# A strand, a helix and two loops against a WG repeat-containing protein

The target is a WG repeat-containing protein from Anaerotignum sp.

Target sequence: MGYQGIYRYYDKNGEISRETYELQSGFSEGLSAVLDKETGKYGYADEKGNMVISPTFDYAERFQDGYAVVKQIIPNENGIRTVKVGVIKNPLMR

Starting binder sequence: MLTTISFWYEGINIEMELYLPDKKKGKKYYRLHVEYNGKVIIRKAKTFKAIKRKIRKVIKELGLTIMLMALDAVTESDLNQ

The predicted pose of the binder on its target:
Amino acid sequence: MGYQGIYRYYDKNGEISRETYELQSGFSEGLSAVLDKETGKYGYADEKGNMVISPTFDYAERFQDGYAVVKQIIPNENGIRTVKVGVIKNPLMR
Amino acid sequence: MLTTISFWYEGINIEMELYLPDKKKGKKYYRLHVEYNGKVIIRKAKTFKAIKRKIRKVIKELGLTIMLMALDAVTESDLNQ
Repeated sequence: MGYQGIYRYYDKNGEISRETYELQSGFSEGLSAVLDKETGKYGYADEKGNMVISPTFDYAERFQDGYAVVKQIIPNENGIRTVKVGVIKNPLMR
Repeated sequence: MLTTISFWYEGINIEMELYLPDKKKGKKYYRLHVEYNGKVIIRKAKTFKAIKRKIRKVIKELGLTIMLMALDAVTESDLNQ
């Protein structure tokens, strides 16, 4: 998977608490999907690298017309597999 | 095996169940079971393409057209392990 860059976040002790990769798809409507290196989950960062939507998704589309589609796959339990498919509104827009 | 698909947008959540029979010899089919605002809607289809068309119609009938974005993002691989 191609990445455009890396964002690093530091805790109060100066140690890295999180690293994310900005996807090559880039920014759309002020947000870019970013992949959290440790968890392998997608979230969204703004153009300054601030995490705006925490990385919890297994799949994250770019924002288009003010919305983005995201998915979470819940591990199979008791013969039941759940796929949560959400539509999120761009928090930077009114 | 049961695969449940939950569609959500802000404070609105619709749970839809897609039943994929596990199996070997039984007939495979897909089932929509939607509960929304006290309404219960059930639809069945033999193919993924057909069940998506029925889900699309139900979403429109319920006035939840923003959920079409979520439906269009669902693939057959989401339903398989």

Nothing here was measured in a laboratory: the structures, and the verdict on every swap, come from computer modelling of the complex.

## Helix position 69 and the loop at position 10

The first candidate carried Glu10Gln + Met69Lys. In the starting design, the binder's Glu10 only grazed the target's Val87, while its Met69, on helix 2, lay against the target's Tyr67, Val69 and Val87. Following Glu10Gln + Met69Lys, the binder–target complex showed impaired predicted binding. Lys69 kept only its contact with the target's Tyr67, and Gln10 had no steady partner. A charged lysine probably suits this largely greasy patch less well than methionine, though the pair cannot be separated. The starting design stayed as the template.

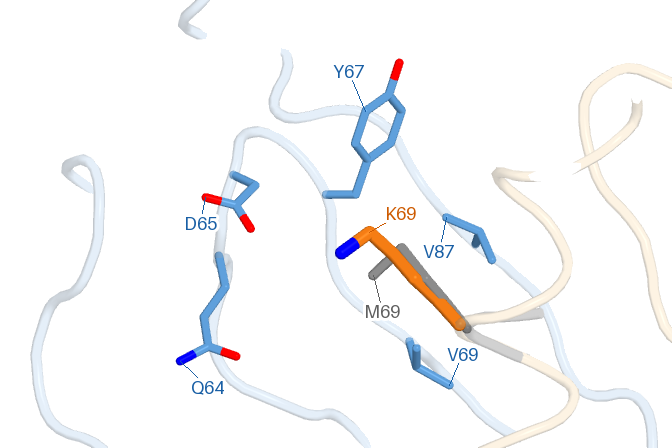
Close-up of Met69Lys, with the old side chain in gray, the new one in orange and the target's Gln64, Asp65, Tyr67, Val69 and Val87 in blue. Throughout, dashed lines are the polar contacts of just the one model drawn; the text counts only contacts that most of the models share.

## The N-terminal loop and strand 1

Next came Leu2Ile + Leu79Lys. The binder's Leu2 paired through its backbone with the target's Gly79 and Arg81 and rested its side chain on the target's Ile80. Leu79, in the C-terminal loop, made slight contact with the target's Arg81. As long as Leu2Ile + Leu79Lys was included, the binder was predicted to track the template closely. Ile2 kept both backbone hydrogen bonds but lost Ile80, Lys79 touched nothing steadily, and the binder's Met1 moved onto the target's Arg81. Leucine and isoleucine are similar in size and greasiness, which fits the small effect at position 2. The template did not change.

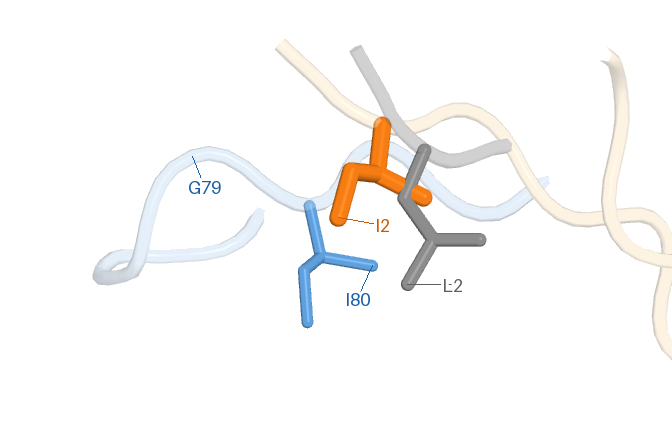
Close-up of Leu2Ile, with the target's Gly79 and Ile80.

The next candidate combined Met1Leu + Tyr9Arg. Met1 had light contact with the target's Asn76 and Gly79; Tyr9, on strand 1, sat against the target's Tyr67 and Val87. With Met1Leu + Tyr9Arg made, binding of this binder to the target would probably be compromised. Arg9 gained a hydrogen bond to the target's Tyr67 and stayed on Val87, but the binder's Phe7, Ile66 and Met69 lost contacts with the target's Val85, Val87 and Tyr67, respectively. New contacts from the binder's Thr3, Val74 and Asp78 did not make up for this in the prediction. Arginine's charge is a likely poor match for the greasy surroundings. The starting design remained the template.

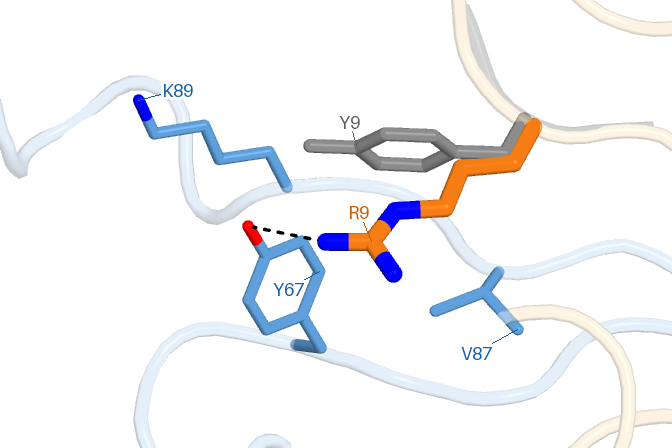
Close-up of Tyr9Arg, with the target's Tyr67, Val87 and Lys89.

## Where strand 1 and helix 2 meet the target

Ser6Glu + Ala70Lys followed. The binder's Ser6 formed backbone hydrogen bonds with the target's Val83 and Val85 and touched its Lys84, while the binder's Ala70, on helix 2, lay against the target's Val85. Carrying Ser6Glu + Ala70Lys, the binder formed a modelled interaction with the target that was much weaker than the template's. The model no longer placed the binder reliably, so there are no new contacts to interpret. Lysine is larger than alanine and charged, a plausible problem beside a valine. The swaps were not kept.

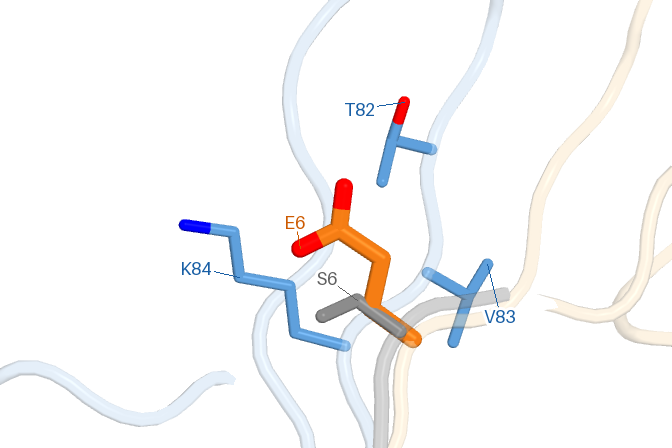
Close-up of Ser6Glu, with the target's Thr82, Val83 and Lys84.

Position 70 changed again in Ala70Leu + Leu79Ile. As before, Ala70 rested on the target's Val85 and Leu79 had only slight contact with the target's Arg81. Following Ala70Leu + Leu79Ile, the binder–target complex showed severely impaired predicted binding. Again no reliable placement emerged. Leucine is greasy like alanine but bulkier, so size at position 70 is a reasonable suspect, although its partner swap was made at the same time. The template stood.

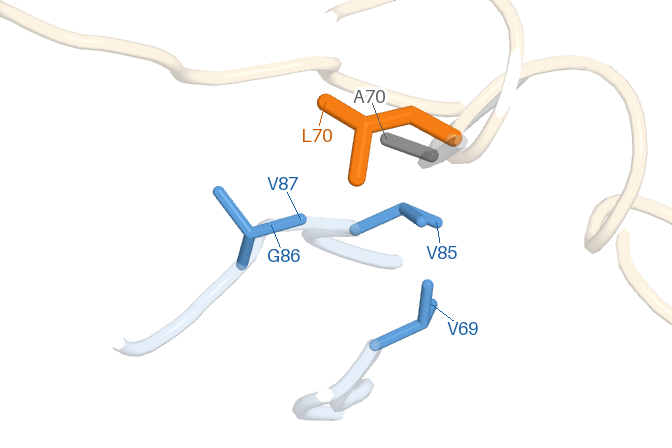
Close-up of Ala70Leu, with the target's Val69, Val85, Gly86 and Val87.

The next pair was Met1Glu + Phe7Tyr. Met1 lightly touched the target's Asn76 and Gly79, and the binder's Phe7, on strand 1, lay against the target's Val85. As long as Met1Glu + Phe7Tyr was included, the binder was predicted to underperform the template by a wide margin. Yet Glu1 still brushed Gly79, Tyr7 still covered Val85, and the binder's Val74 joined it there. These contacts do not explain so large a loss. The starting design was retained.

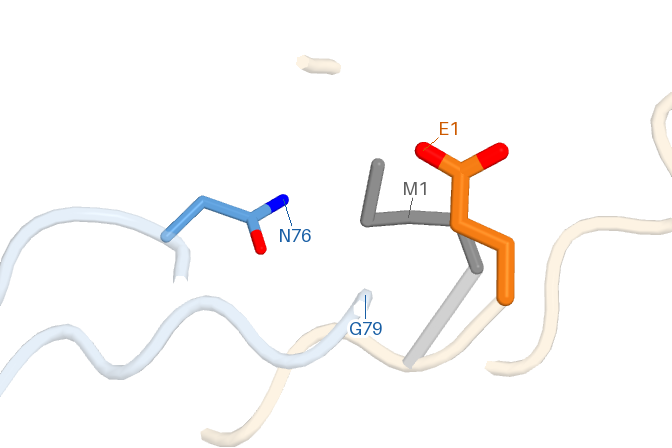
Close-up of Met1Glu, with the target's Asn76 and Gly79.

## Loop position 2 and helix position 69

Leu2Pro + Met69Leu returned to two familiar sites. Leu2 held the target's Gly79 and Arg81 through its backbone and Ile80 through its side chain; Met69 covered the target's Tyr67, Val69 and Val87. With Leu2Pro + Met69Leu made, binding of this binder to the target would be expected to be improved. Pro2 kept the backbone hydrogen bond to Arg81 but not the one to Gly79, and left Ile80. Leu69 stayed on Tyr67 and Val87 but lost Val69, and the binder's Ser6 drew away from the target's Lys84. Leucine does preserve a greasy surface at position 69, but a shorter contact list cannot explain the gain. Both swaps were carried forward in a new template.

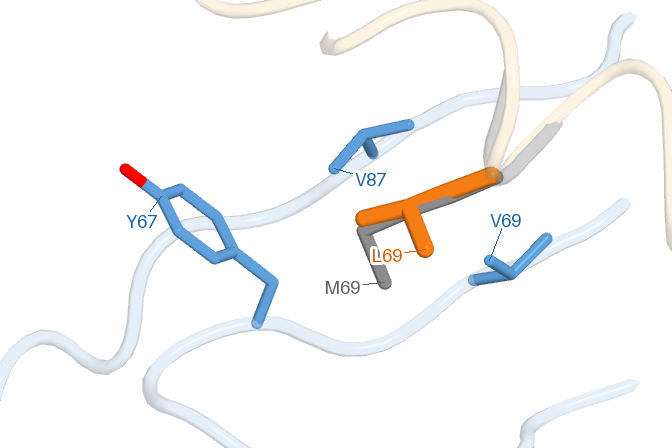
Close-up of Met69Leu, with the target's Tyr67, Val69 and Val87.

## Strand position 7 and the C-terminal loop

On that template, the next candidate made Phe7Ala + Asp78Glu. Phe7 lay on the target's Val85. Asp78 formed a salt bridge with the target's Lys71, and its backbone hydrogen-bonded to the target's Arg81. Carrying Phe7Ala + Asp78Glu, the binder formed a modelled interaction with the target that was far weaker than the template's. Glu78 kept both polar links, whereas Ala7 only skimmed Val85. The binder's Ser6 regained the target's Lys84, but its Ala73 lost Val69. Alanine offers much less greasy surface than phenylalanine, a likely contributor. Neither swap was kept.

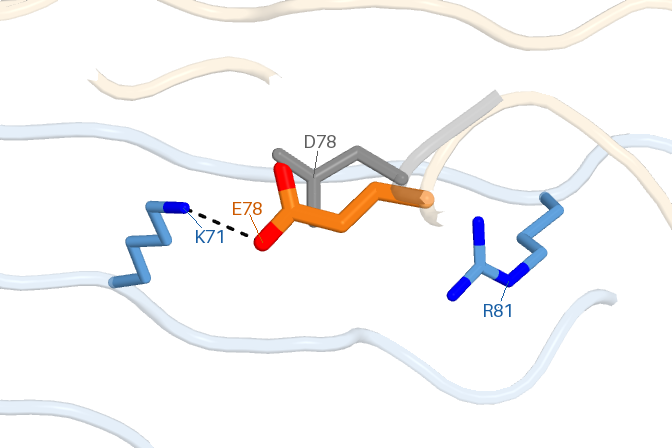
Close-up of Asp78Glu, with the target's Lys71 and Arg81.

Phe7Tyr + Gln81Arg came next. The binder's Phe7 again covered the target's Val85, and its Gln81 lightly touched the target's Arg81. Following Phe7Tyr + Gln81Arg, the binder–target complex showed greatly impaired predicted binding. Tyr7 had only a glancing contact with Val85. The binder's Arg81 made a backbone hydrogen bond to the target's Arg81, but the two like charges sat close together, and their repulsion may have contributed. The binder's Val74 gained Val85, while its Leu69 and Ala73 lost Tyr67 and Val69. The template was unchanged.

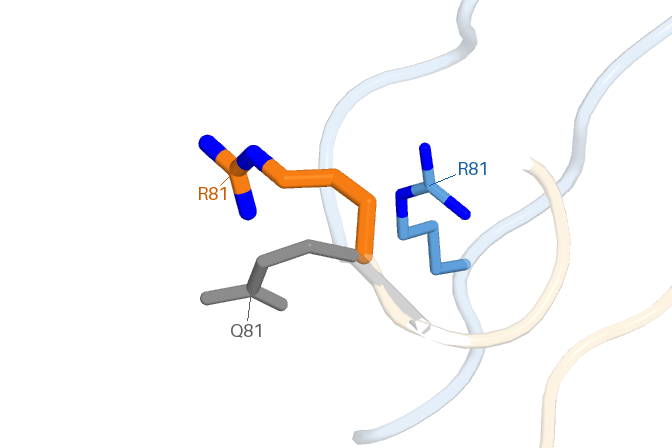
Close-up of Gln81Arg, with the target's Arg81.

## Along strand 1

The next candidate carried Thr3Gly + Thr75Glu. The binder's Thr3 made slight contact with the target's Arg81 and Val83; its Thr75 had no steady partner. As long as Thr3Gly + Thr75Glu was included, the binder was predicted to perform about as well as the template. Gly3 still brushed Arg81, and Glu75 touched nothing steadily, though the backbones of the binder's Pro2 and Asp78 lost their hydrogen bonds to Arg81. Neither original side chain had much contact to lose, which may be why the effect was small. The existing template was kept.

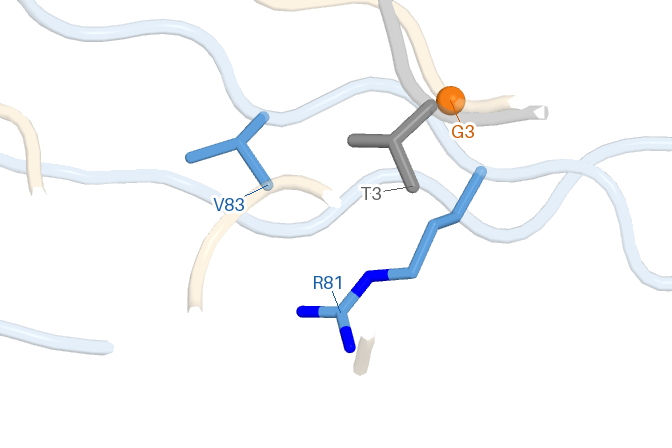
Close-up of Thr3Gly, with the target's Arg81 and Val83.

Then came Trp8Asp + Tyr9Gln. The binder's Trp8 spread over the target's Val70, Val85, Gly86 and Ile88 and formed backbone hydrogen bonds with Val85 and Val87, while Tyr9 lay on the target's Tyr67 and Val87. With Trp8Asp + Tyr9Gln made, binding of this binder to the target would probably be badly compromised. The binder settled in a different position, and neither Asp8 nor Gln9 held steady contact. Replacing two large aromatics with a charged and a polar side chain likely removed much of the greasy contact. The pair was dropped.

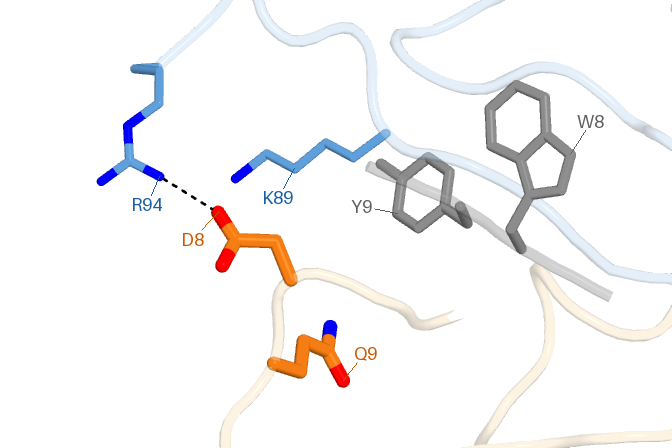
Close-up of Trp8Asp and Tyr9Gln, with the old binder laid onto the new pose and the target's Lys89 and Arg94 drawn.

Thr4Ile + Phe7Leu was next. The binder's Thr4 formed backbone hydrogen bonds with the target's Arg81 and Val83, and its Phe7 covered Val85. Carrying Thr4Ile + Phe7Leu, the binder formed a modelled interaction with the target that was stronger than the template's. Ile4 kept the backbone bonds and added side-chain contact with the target's Ile80 and Thr82. Leu7 touched Val85 only lightly, but the binder's Val74 moved onto that valine, and its Ile5 and Ser6 reached Val83 and Lys84. The added greasy surface of Ile4 is a plausible source of the gain, though Leu7 came with it. Both swaps entered the template.

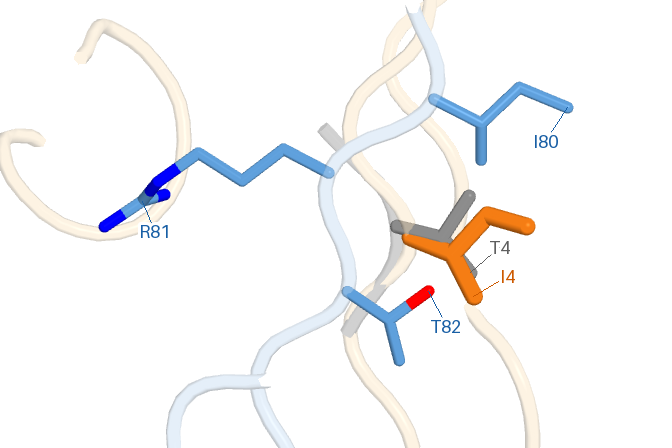
Close-up of Thr4Ile, with the target's Ile80, Arg81 and Thr82.

## Strand position 9 and loop position 78

Tyr9Phe + Asp78Asn was tried on this updated design. Tyr9 sat on the target's Tyr67 and Val87; Asp78 had its salt bridge with the target's Lys71 and a backbone hydrogen bond to Arg81. Following Tyr9Phe + Asp78Asn, the binder–target complex showed improved predicted binding. Phe9 held the same two neighbors. Asn78 replaced the salt bridge with a hydrogen bond to Lys71, kept its backbone bond and reached the target's Ile73 and Val83. The binder's Gln81 gained a backbone hydrogen bond to Arg81, while its Pro2, Ile5 and Trp8 each lost a contact. Phenylalanine, lacking tyrosine's hydroxyl, may suit the greasy side of this site, but the pair shares the credit. Both swaps joined the template.

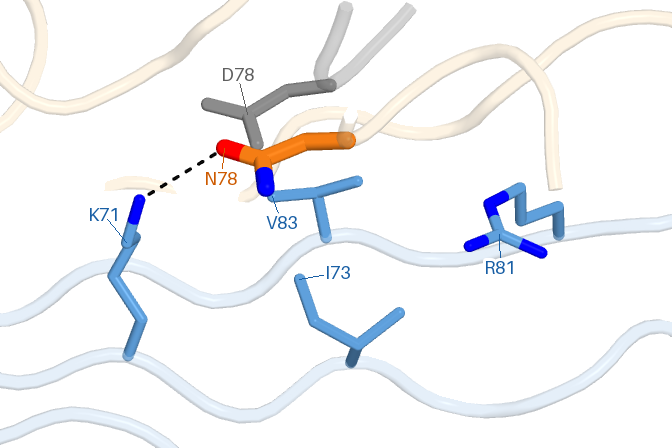
Close-up of Asp78Asn, with the target's Lys71, Ile73, Arg81 and Val83.

## The loop at position 10, helix 2 and their neighbors

Glu10Gln + Ala73Ser followed. In the current template, the binder's Glu10 formed a salt bridge with the target's Arg94, and the backbone of its Ala73 hydrogen-bonded to the target's Lys71. As long as Glu10Gln + Ala73Ser was included, the binder was predicted to fall far short of the template. Ser73 kept the backbone bond, but Gln10 had no steady partner. The binder's Ile66 and Asn78 also lost greasy contacts, despite gains by Pro2, Ile5 and Trp8. Neutral glutamine cannot form the salt bridge, a likely part of the loss. The template held.

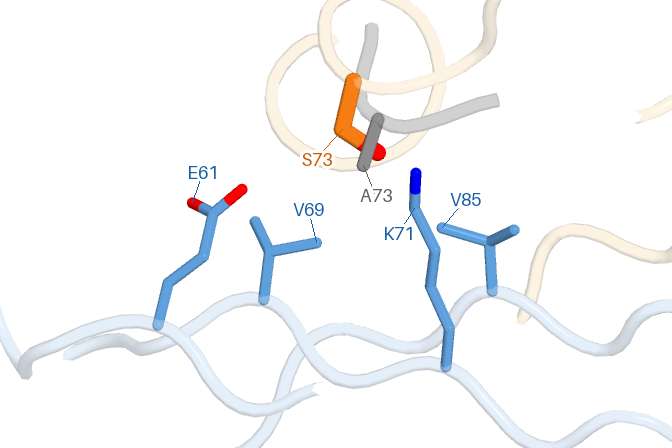
Close-up of Ala73Ser, with the target's Glu61, Val69, Lys71 and Val85.

Met67Leu + Asn78Asp restored the earlier residue at position 78. The binder's Met67 had no steady contact; its Asn78 bonded to the target's Lys71, touched Ile73 and Val83, and used its backbone to reach Arg81. With Met67Leu + Asn78Asp made, binding of this binder to the target would be expected to be essentially untouched. Leu67 also touched nothing steadily. Asp78 regained the salt bridge and kept Val83 and the backbone bond, but lost Ile73, while the binder's Ile66 lost Tyr67 and Val87. Asparagine and aspartate are similar in size, and both can pair with lysine, which fits the near tie. Asn78 stayed in the template.

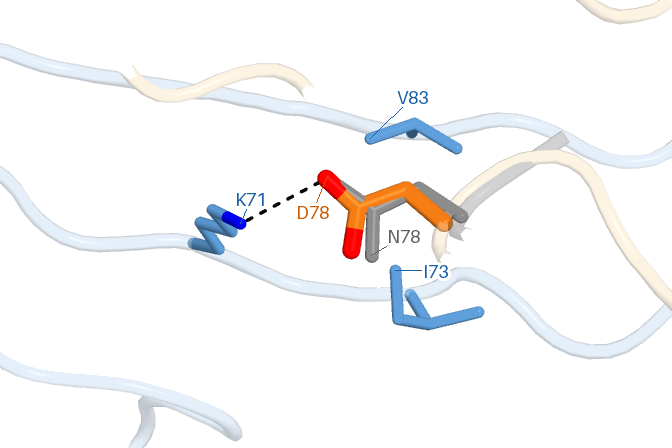
Close-up of Asn78Asp, with the target's Lys71, Ile73 and Val83.

The next candidate joined Leu69Arg + Ala73Ser. The binder's Leu69 lay on the target's Tyr67 and Val87, and Ala73 made its backbone bond to Lys71. Carrying Leu69Arg + Ala73Ser, the binder formed a modelled interaction with the target that was weaker than the template's. Arg69 hydrogen-bonded to the backbone of the target's Gln64 and Tyr67, but gave up Val87; Ser73 kept its bond. Trading a greasy side chain for a charged one is a likely cost that the new bonds did not repay. The template was not altered.

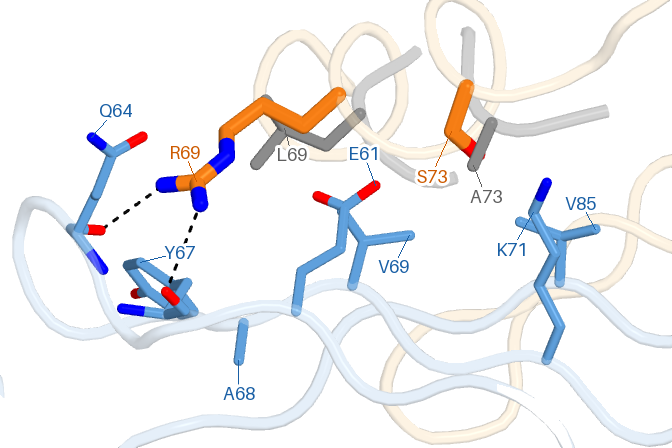
Close-up of Leu69Arg and Ala73Ser, with the target's Glu61, Gln64, Tyr67, Ala68, Val69, Lys71 and Val85.

Tyr19Phe + Ala73Ser came next. The binder's Tyr19, on strand 2, had no steady target contact, and Ala73 was bonded to Lys71 as before. Following Tyr19Phe + Ala73Ser, the binder–target complex showed impaired predicted binding. Phe19 also stayed clear of the target, and Ser73 kept its bond. The binder's Ile66 lost Val87, and its Asn78 lost Ile73 and Val83, but why these swaps would cause that is unclear. Neither was adopted.

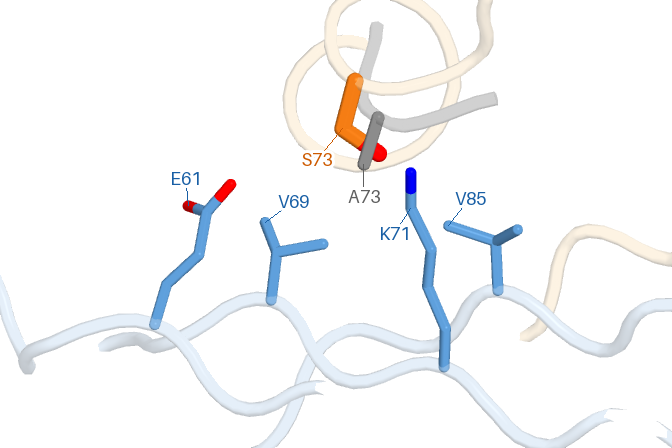
Close-up of Ala73Ser, with the target's Glu61, Val69, Lys71 and Val85.

Glu10Gln + Leu69Arg paired two sites already seen. Glu10 held its salt bridge with the target's Arg94, and Leu69 covered Tyr67 and Val87. As long as Glu10Gln + Leu69Arg was included, the binder was predicted to underperform the template heavily. Gln10 merely brushed the target's Lys89. Arg69 again bonded to the backbone of Gln64 and Tyr67 but lost Val87. Losing a charge pair at one site and greasy contact at the other probably both mattered. The template remained in place.

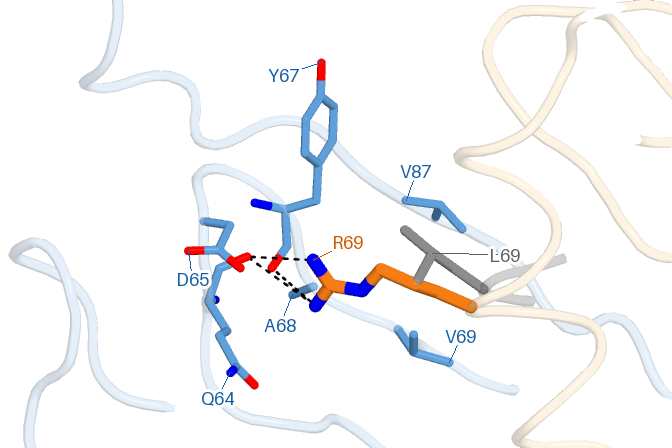
Close-up of Leu69Arg, with the target's Gln64, Asp65, Tyr67, Ala68, Val69 and Val87.

Another candidate carried Leu69Arg + Val74Ile. Leu69 had its usual place on Tyr67 and Val87, and the binder's Val74 only skimmed the target's Val85. With Leu69Arg + Val74Ile made, binding of this binder to the target would probably be strongly compromised. Arg69 formed the same backbone-directed bonds, and Ile74 touched Val85 as lightly as valine had. The binder's Asn78, however, lost its hydrogen bond to Lys71 and its contacts with Ile73 and Val83. Arginine's charge is again a likely handicap, but the contacts do not show how it would disturb Asn78. Neither swap was kept.

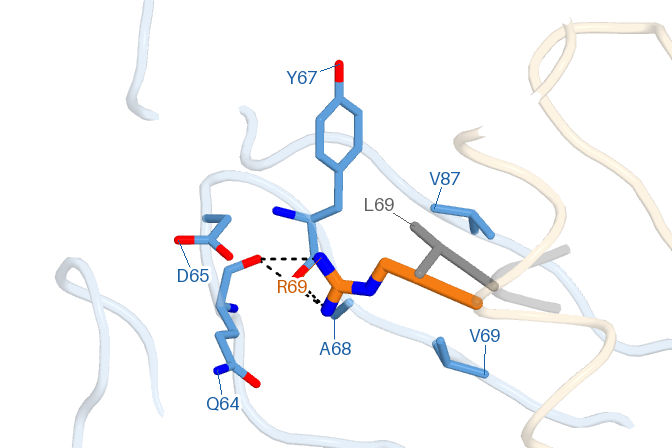
Close-up of Leu69Arg, with the target's Gln64, Asp65, Tyr67, Ala68, Val69 and Val87.

The best design overall was therefore the template formed with Tyr9Phe + Asp78Asn. It differs from the start by Leu2Pro, Thr4Ile, Phe7Leu, Tyr9Phe, Met69Leu and Asp78Asn, and is predicted to bind far better.

Final binder sequence: MPTIISLWFEGINIEMELYLPDKKKGKKYYRLHVEYNGKVIIRKAKTFKAIKRKIRKVIKELGLTIMLLALDAVTESNLNQ

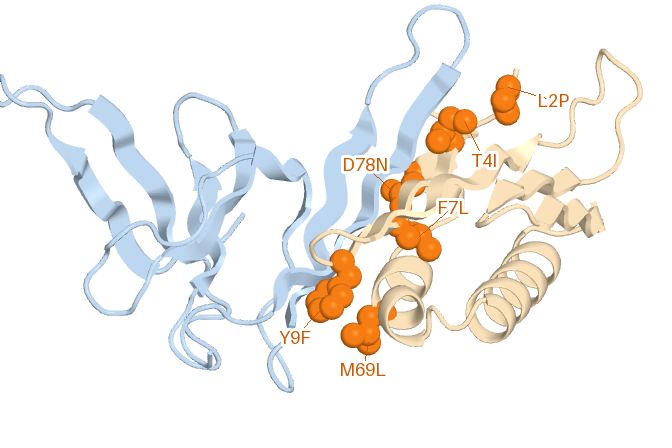
The whole final complex, with the target in pale blue, the binder in pale orange and the side chains that differ from the start as orange spheres.

## What this target wants from a binder

The predictions favor a binder strand that pairs through its backbone with the target's Arg81 to Val87 stretch, backed by a greasy helix face. On the strand, position 4 did well as isoleucine and position 7 as leucine, though those arrived together. Alanine and tyrosine at position 7 appeared only in losing pairs. Position 8 is best left as tryptophan, and position 9 favors an aromatic, with phenylalanine in the best design; arginine and glutamine there both came with losses.

On the helix, position 69 favors a greasy side chain: lysine and arginine lost in every pairing, even when arginine made new hydrogen bonds. Position 70 seems to need something as small as alanine. Serine at position 73 also lost each time, for reasons the contacts do not reveal.

Charge appears useful at the edges. Glutamate at position 10 can pair with the target's Arg94, and glutamine never did well there. At position 78, asparagine and aspartate both engage Lys71 and look nearly interchangeable. A positive charge at position 81, close to the target's Arg81, is best avoided. Positions 2 and 3 look more forgiving. Because the swaps came in pairs, these are leanings rather than proven rules for single residues.